The target was a cyclophilin-like domain-containing protein from Pseudomonadota.

Target sequence: MKILFSFADQSFTATMDDTPSSRDLWDMLPLDLTAQDFSTNEKIATLPRKLSEEGAGPFTNPQPGDLCTYTPWGNLALFHAPYSYSPDLIRLGRLDGGVDPLRVRGTYPLHVSRLP

Starting antibody Fv, with heavy and light chains each numbered sequentially: VH: EVQLQESGPSLVKPSQTLSLTCSVTGDSVTRNDWSWIRKFPGNKLEYMGYIDYRGSTNYHPSLKSRISITRDTSKNQYYLQLNSVTTEDTATYYCASGLLEVWGAGTTVTVSS VL: DIVLTQSPATLSVTPGDSVSLSCRASQSVLEDLHWYQQKSHESPRLLIKYADELESGIPSRFSGSGSGTDFTLSINSVETEDFGMYFCQQSFNDSITFGGGTKLEIK

Predicted starting complex, target first:
């Protein structure tokens, strides 16, 4: 499963893990969201609803380029710098081409779609 | 409007633990990152670390063995503990929000026998 | 650690002068460089974020420029309330450090 993100003049893809949470996101696409900067290390975008937590568990090796959902807020979290694991994060996949598109600061419309 | 207020002792003896409280109003400690910064005599600022919106911490490497930042979401407060202090820890301590856009008033702590 | 070197250490000016304060990073921080003012007995106040974005409520005589390793804070026509300490701070890659400061004082 690959998904396409676009905001501002940026376009980038992520490869999704094969999990119930990732399939739940896939089944909601396409989405028109709002991407905004949060903290020093992430972009966030609120989802229209929370994703399935079925079968979710701890993950290891959190790294820049991870795509997560933060369950208390029900948002996508796209990390572009080091971050620490949290039990409230579910990792959904990873960006394919590095993090540079995420460093474009600002609040933008974010389009999320399936990439066949 | 976000406001931060530091509180704690103004005098701590060497080898003791420095404990400070930051009280937050106008925002929830679960909805932002929250930092501790200190200013030494001579106007040098040092970033000490933060607790993020998820409750995870990140500390300056030089302090990592002695520092702890925690929070209490029911009181809307977060805390600094600095163990084994010396006179070199004498400074004004600030709490600050997010990208350091809002700062507390600061509290001066002297470490002296 | 990314070291930020501010120069000059002290800058003595007359109100009405225009001035530039320098901040140099030991490695590229992209645009993740911010400027603060701290007057005597006050907390630091954010002036400029991300090299050139003026913080809400800050007078337009303040401006910032630069990227990578070399950054400048400019004050066009210094006013008496502008005297005090100025600090740069970087936030690149979940790292946060401050410069040593520049004291802006009346001549």
């Amino acid at each position: 499963m690959k998904i396409l993100f676009s905001f501002a003049d940026q376009s980038f893809t992520a490869t999704m893990d094969d999990t119930p949470s990732s399939r739940d996101l896939w089944d909601m696409l396409p989405l028109d969201l709002t991407a905004q900067d949060f903290s020093t290390n992430e972009k966030i975008a609120t989802l229209p609803r929370k994703l399935s937590e079925e079968g979710a568990g701890p993950f290891t090796n959190p790294q820049p380029g991870d795509l997560c959902t933060y369950t208390p807020w029900g948002n996508l979290a796209l990390f572009h710098a080091p971050y620490s694991y949290s039990p409230d994060l579910i990792r959904l996949g990873r960006l394919d081409g590095g993090v540079d598109p995420l460093r474009v600061r600002g609040t933008y419309p974010l389009h999320v779609s399936r990439l066949p | 409007e976000v406001q931060l207020q530091e509180s704690g002792p103004s005098l701590v003896k060497p080898s003791q633990t420095l404990s400070l409280t930051c009280s937050v109003t106008g925002d929830s400690v679960t909805r932002n990152d929250w930092s501790w910064i200190r200013k030494f005599p001579g106007n040098k600022l040092e970033y000490m670390g933060y607790i993020d919106y998820r409750g995870s911490t990140n500390y300056h490497p030089s302090l990592k063995s002695r520092i702890s930042i925690t929070r209490d979401t029911s009181k809307n407060q977060y805390y600094l503990q600095l163990n084994s202090v010396t006179t070199e820890d004498t400074a004004t301590y600030y709490c600050a929000s997010g990208l350091l856009e809002v700062w507390g008033a600061g509290t001066t702590v002297t470490v002296s026998s | 650690d990314i070291v930020l070197t501010q120069s000059p250490a002290t800058l003595s000016v007359t109100p009405g002068d225009s001035v530039s304060l320098s901040c140099r990073a030991s490695q590229s921080v992209l645009e993740d460089l911010h400027w603060y003012q701290q007057k005597s007995h006050e907390s630091p106040r954010l002036l400029i974020k991300y090299a050139d974005e003026l913080e809400s409520g800050i007078p337009s005589r303040f401006s910032g420029s630069g990227s990578g390793t070399d950054f400048t804070l400019s004050i066009n026509s210094v006013e008496t309330e502008d005297f005090g300490m100025y600090f740069c701070q970087q936030s690149f890659n979940d790292s946060i450090t401050f410069g040593g400061g520049t004291k802006l004082e009346i001549k």

All structures and outcomes here were computed predictions, never checked by experiment.

The predicted grip of the heavy N32F, light Y50W and light D94Q variant neither tightened nor loosened, so the starting Fv remained the working design. In CDR-L2, light W50 lay against target R105 as the tyrosine had. In CDR-L3, light Q94 traded packing on target P82 for a hydrogen bond to target T40 and contact with target N41. Heavy position 32 in CDR-H1 still only grazed target F38, and heavy L99 lost its contact with target T40.

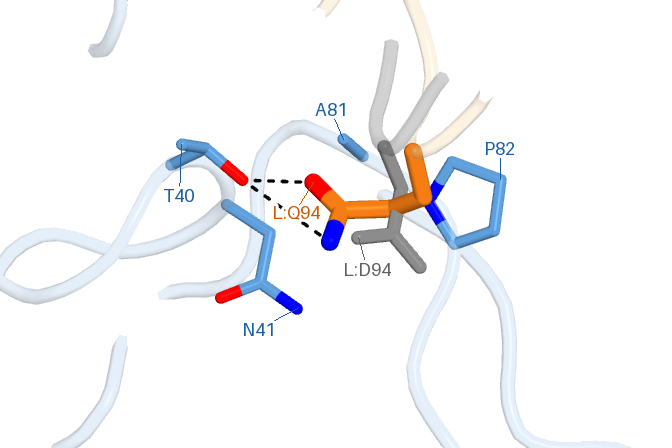
Light D94Q near target T40, N41 and P82, with the old side chain gray, the new one orange and target residues blue. Dashes in these pictures mark polar contacts in a single prediction; only those that persist from model to model count as bonds in the text.

For predicted binding, combining heavy R54N, heavy S56D and light E31G was very harmful. The variant could not be placed reliably on the target. In CDR-H2, heavy R54 had rested against target Y70, S86 and L89 and hydrogen-bonded to the target S84 backbone, while heavy S56 had bonded to the target Y85 backbone. Light E31 had only brushed target R105, so the CDR-H2 edits seemed the likelier cause.

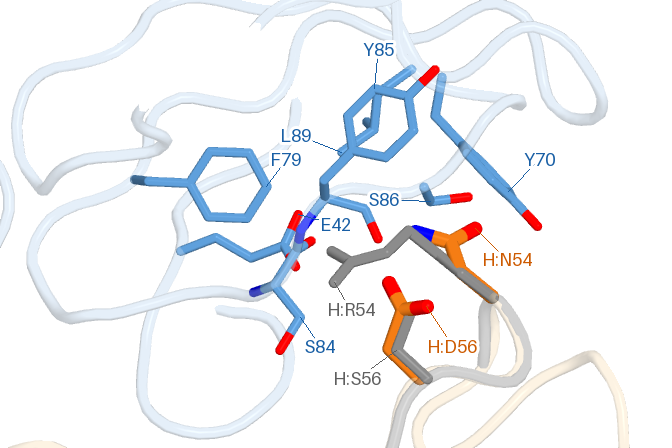
Heavy R54N and S56D, laid onto the working design's pose, near target Y70, S84, Y85, S86 and L89.

My guess from the prediction was that heavy L99Y with light Y50R greatly weakened binding. No dependable pose emerged. Heavy L99 in CDR-H3 had touched target T40, and light Y50 had lain against target R105. Either added bulk at the first site or a positive charge at the second could have been responsible.

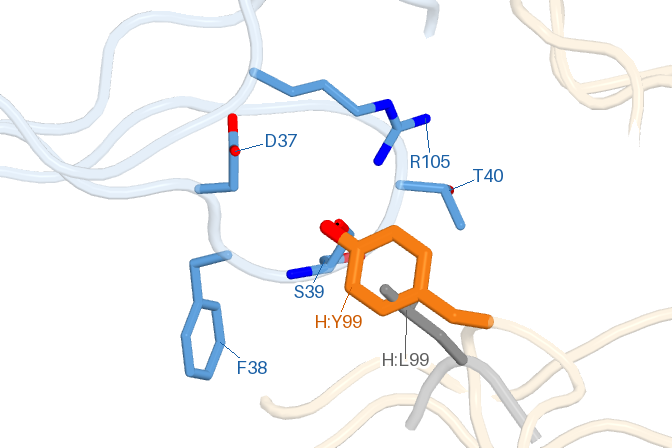
Heavy L99Y near target F38, S39 and T40.

With heavy Y53D, light E31Q and light Y50Q, computed binding came out far weaker than for the working design, and the pose was uncertain. Heavy Y53 in CDR-H2 had nestled among target F38, E42, Y70 and W73, hydrogen-bonding to the glutamate. Aspartate removed the ring and would have set one acid beside another, although losing the light Y50 ring may also have mattered.

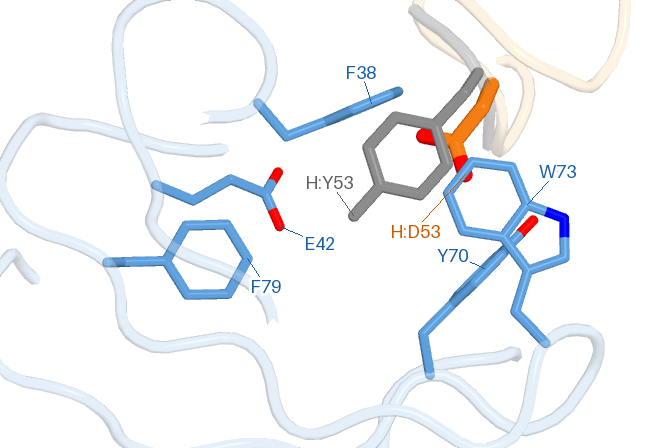
Heavy Y53D, laid onto the working design's pose, near target F38, E42, Y70 and W73.

The binder with heavy D33N and heavy L99F was predicted to underperform the working design. Heavy N33 in CDR-H1 kept the hydrogen bond to target S39, and heavy F99 touched target S39 as well as T40. These contacts did not explain the decline.

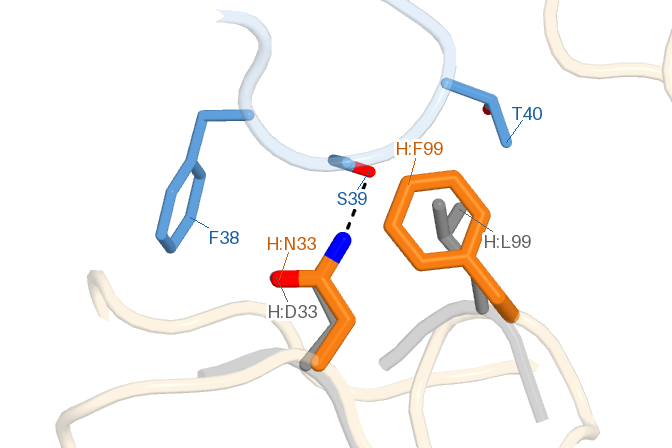
Heavy L99F and D33N near target F38, S39 and T40.

The modelled grip of the heavy Y53W variant loosened sharply, leaving no trustworthy pose. This lone edit showed that an aromatic ring was not enough beside target F38, Y70 and W73. Tryptophan is larger and lacks the hydroxyl, so tyrosine's fit, its hydrogen bond to target E42, or both probably mattered.

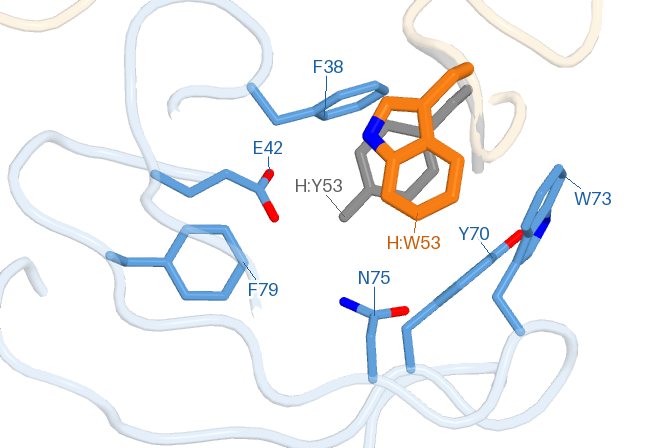
Heavy Y53W near target F38, E42, Y70 and W73.

For predicted binding, light Y50R alone was very harmful, and the complex could not be modelled with confidence. A neutral ring against target R105 had given way to a second positive charge, which plausibly spoiled the packing and added repulsion. This edit could have accounted for the earlier loss when it was paired with heavy L99Y.

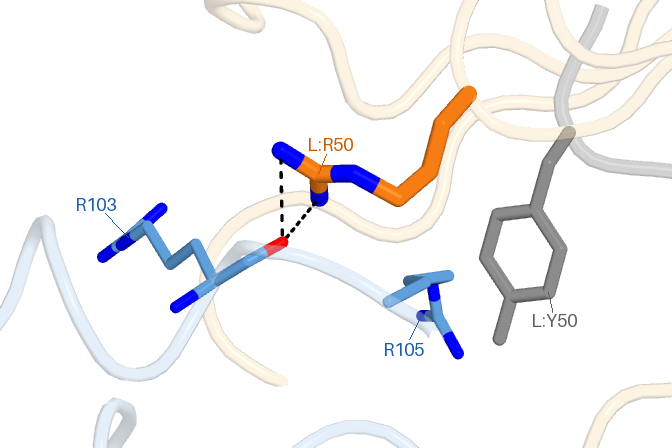
Light Y50R near target R103 and R105.

My expectation from the model was that heavy N32G, light Y50S and light S91F together weakened binding severely. No reliable pose was found. Heavy N32 had only skimmed target F38, as light S91 in CDR-L3 had target T40. Removing the light Y50 ring from target R105 was therefore a suspect, though glycine's flexibility or phenylalanine's bulk could have contributed.

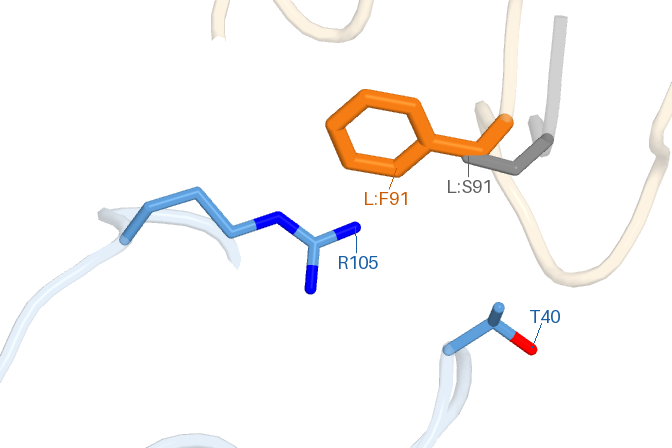
Light S91F near target T40 and R105.

With light S91D and light I96F, predicted binding came out stronger, and both edits entered the working design. Light S91 had scarcely reached target T40, and light I96 had made no lasting contact. Now both CDR-L3 side chains packed against that threonine. A closer fit around this target loop probably helped, but neither edit could be credited alone.

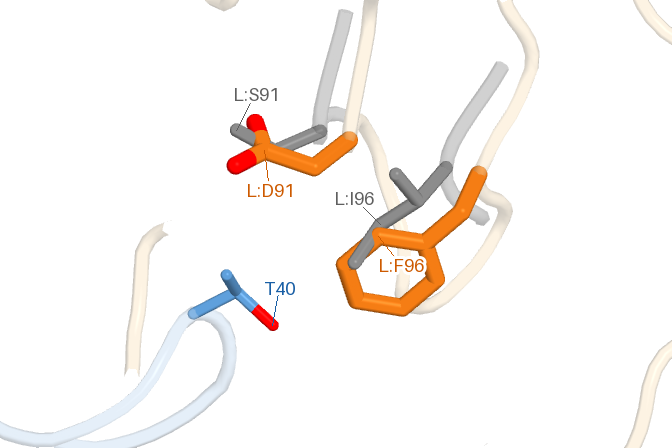
Light S91D and I96F near target T40.

The binder with heavy Y50L, heavy T57G and heavy E101D was predicted to outbind the working design, and all three edits were carried forward. In CDR-H2, heavy position 50 lost a faint contact with target N41, and heavy position 57 lost a backbone hydrogen bond to target S84. Heavy position 101 in CDR-H3 had no steady contact before or after. The contacts left the gain unexplained.

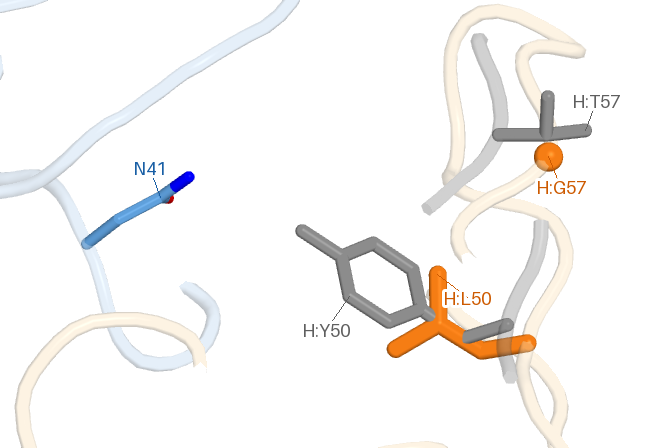
Heavy T57G and Y50L, shown with target N41.

The computed grip of the light L30E variant neither tightened nor loosened, and the edit was not kept. In CDR-L1, the leucine by now only grazed target R103, whereas glutamate formed a salt bridge with it. The cost of stripping water from the two charges may have cancelled their attraction.

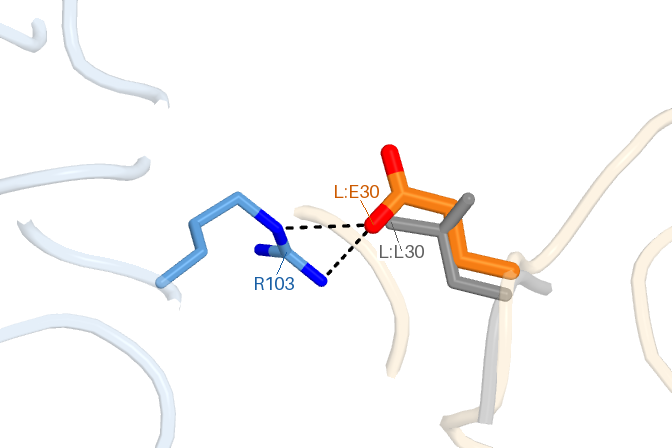
Light L30E near target R103.

For modelled binding, heavy R54N with light L30D and light D94Q was very harmful, and the pose became uncertain. Light L30 had been marginal at target R103, and light D94 had rested on target P82. Heavy R54 had by now added a salt bridge with target E42 to its other contacts. Short, neutral asparagine could not supply that bridge, and both variants carrying it fared badly, though it was never tried alone.

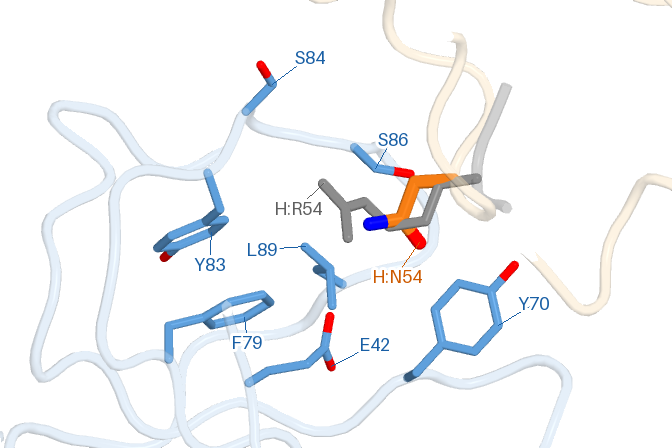
Heavy R54N near target E42, Y70, S84, S86 and L89.

My guess from the prediction was that heavy N32M, heavy Y53L and light E53W greatly weakened binding. The variant had no convincing placement. Heavy N32 had hardly touched the target, but leucine lacked the ring and hydroxyl of heavy Y53, and tryptophan could not replace the salt bridge from light E53 in CDR-L2 to target R105. Either loss might have been decisive.

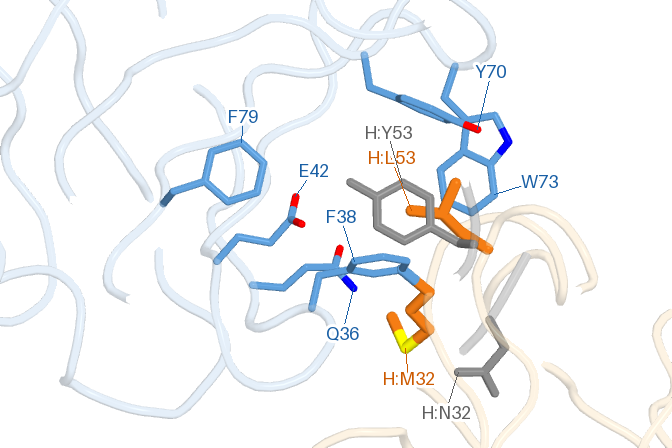
Heavy Y53L and N32M near target F38, E42, Y70 and W73.

With light E31Y and light Y50R, predicted binding came out weaker than for the working design. In CDR-L1, light Y31 lost the glutamate's slight contact with target R105. Light R50 still packed against that arginine, bringing like charges together, as suspected earlier. Target R103 gained a salt bridge from light D32 and packing from light F92, evidently too little to compensate.

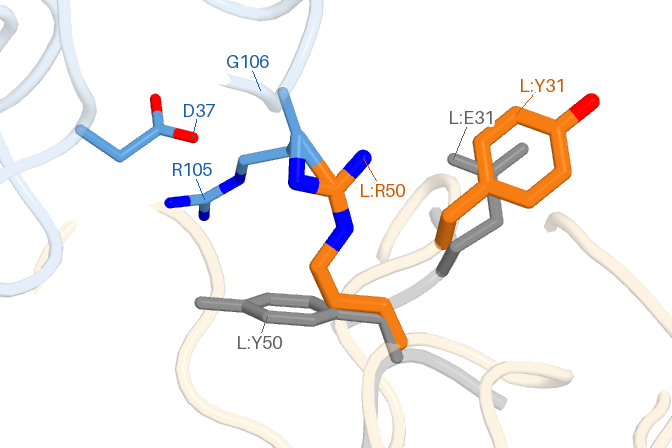
Light Y50R and E31Y near target D37, R105 and G106.

The binder with heavy D52N was predicted to outbind the working design, and the edit was kept. The CDR-H2 aspartate had made no steady contact, whereas asparagine hydrogen-bonded to target S84. Heavy R54 also gained a hydrogen bond to that serine. Farther away, light L30 packed on target R103 and light D32 formed a salt bridge with it. A neutral amide able to donate hydrogen bonds probably suited this spot better than an acid, and may have subtly reseated the Fv.

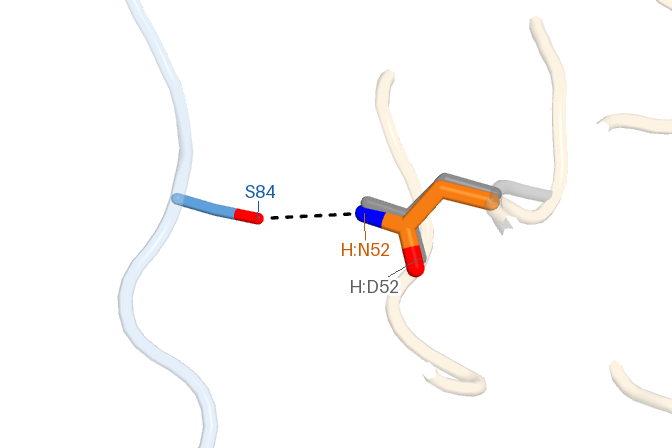
Heavy D52N near target S84.

The predicted grip of the heavy L99N, light N93Y and light D94N variant loosened. Both light residues had rested on target P82. Light Y93 now also reached target P64 and A81, and light N94 hydrogen-bonded to target T40 and the target P82 backbone. However, heavy position 99 let go of target S39, light D91 left target T40, and heavy R54 lost its new bond to target S84. These losses apparently outweighed the gains.

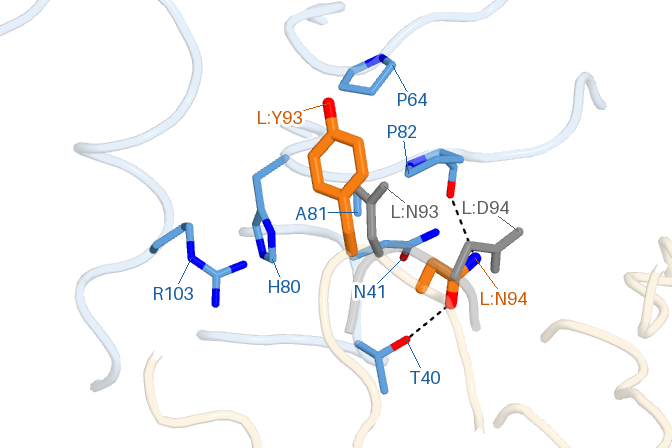
Light N93Y and D94N near target T40, P64, A81 and P82.

For computed binding, heavy D33S with light D91G was very harmful, giving no credible pose. Heavy D33 had hydrogen-bonded to target S39, and light D91 had packed against target T40. Trimming both side chains probably released this target loop, though their shares could not be separated.

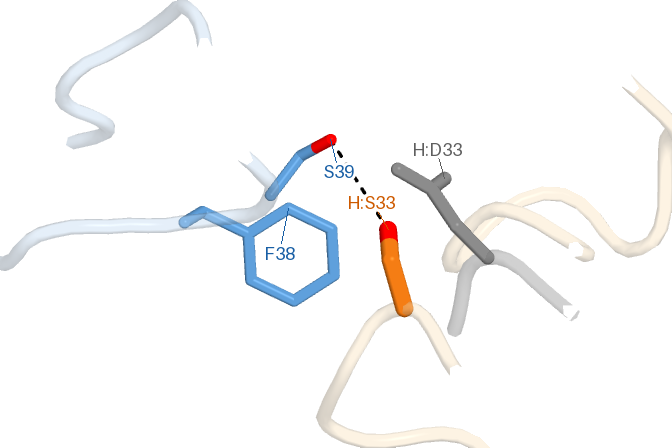
Heavy D33S near target F38 and S39.

The best design overall carried heavy Y50L, D52N, T57G and E101D with light S91D and I96F. It was predicted to bind far better than the starting Fv, and its interface was modelled with confidence.

Final sequence: VH: EVQLQESGPSLVKPSQTLSLTCSVTGDSVTRNDWSWIRKFPGNKLEYMGLINYRGSGNYHPSLKSRISITRDTSKNQYYLQLNSVTTEDTATYYCASGLLDVWGAGTTVTVSS VL: DIVLTQSPATLSVTPGDSVSLSCRASQSVLEDLHWYQQKSHESPRLLIKYADELESGIPSRFSGSGSGTDFTLSINSVETEDFGMYFCQQDFNDSFTFGGGTKLEIK

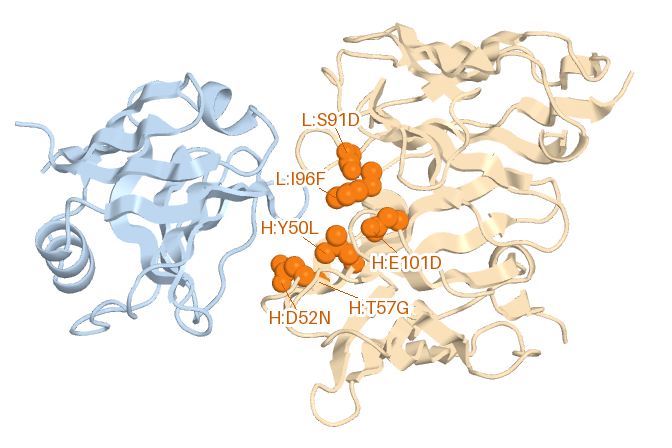
The whole final complex, with the target pale blue, the binder pale orange and side chains that differ from the start as orange spheres.

The predictions favored a binder anchored by CDR-H2. That meant tyrosine at heavy 53 among target F38, E42, Y70 and W73, a long, positive arginine at heavy 54 reaching target E42, Y70 and S84, and neutral asparagine at heavy 52 bonding to target S84. Around target S39 and T40, they favored a hydrogen-bonding aspartate at heavy 33, with packing from heavy L99 and the light D91 and F96 pair. Target R105 was best met by a neutral aromatic ring at light 50 and an acid at light 53. Light L30, D32 and F92 engaged target R103, and light N93 and D94 covered target P82.

The predictions argued against replacing heavy Y53, even with tryptophan, and against a positive charge at light 50. Less directly, through combined edits, they argued against shortening heavy R54 or trimming the side chains around target S39 and T40. Extra contacts alone did not ensure better predicted binding, especially when existing ones were lost.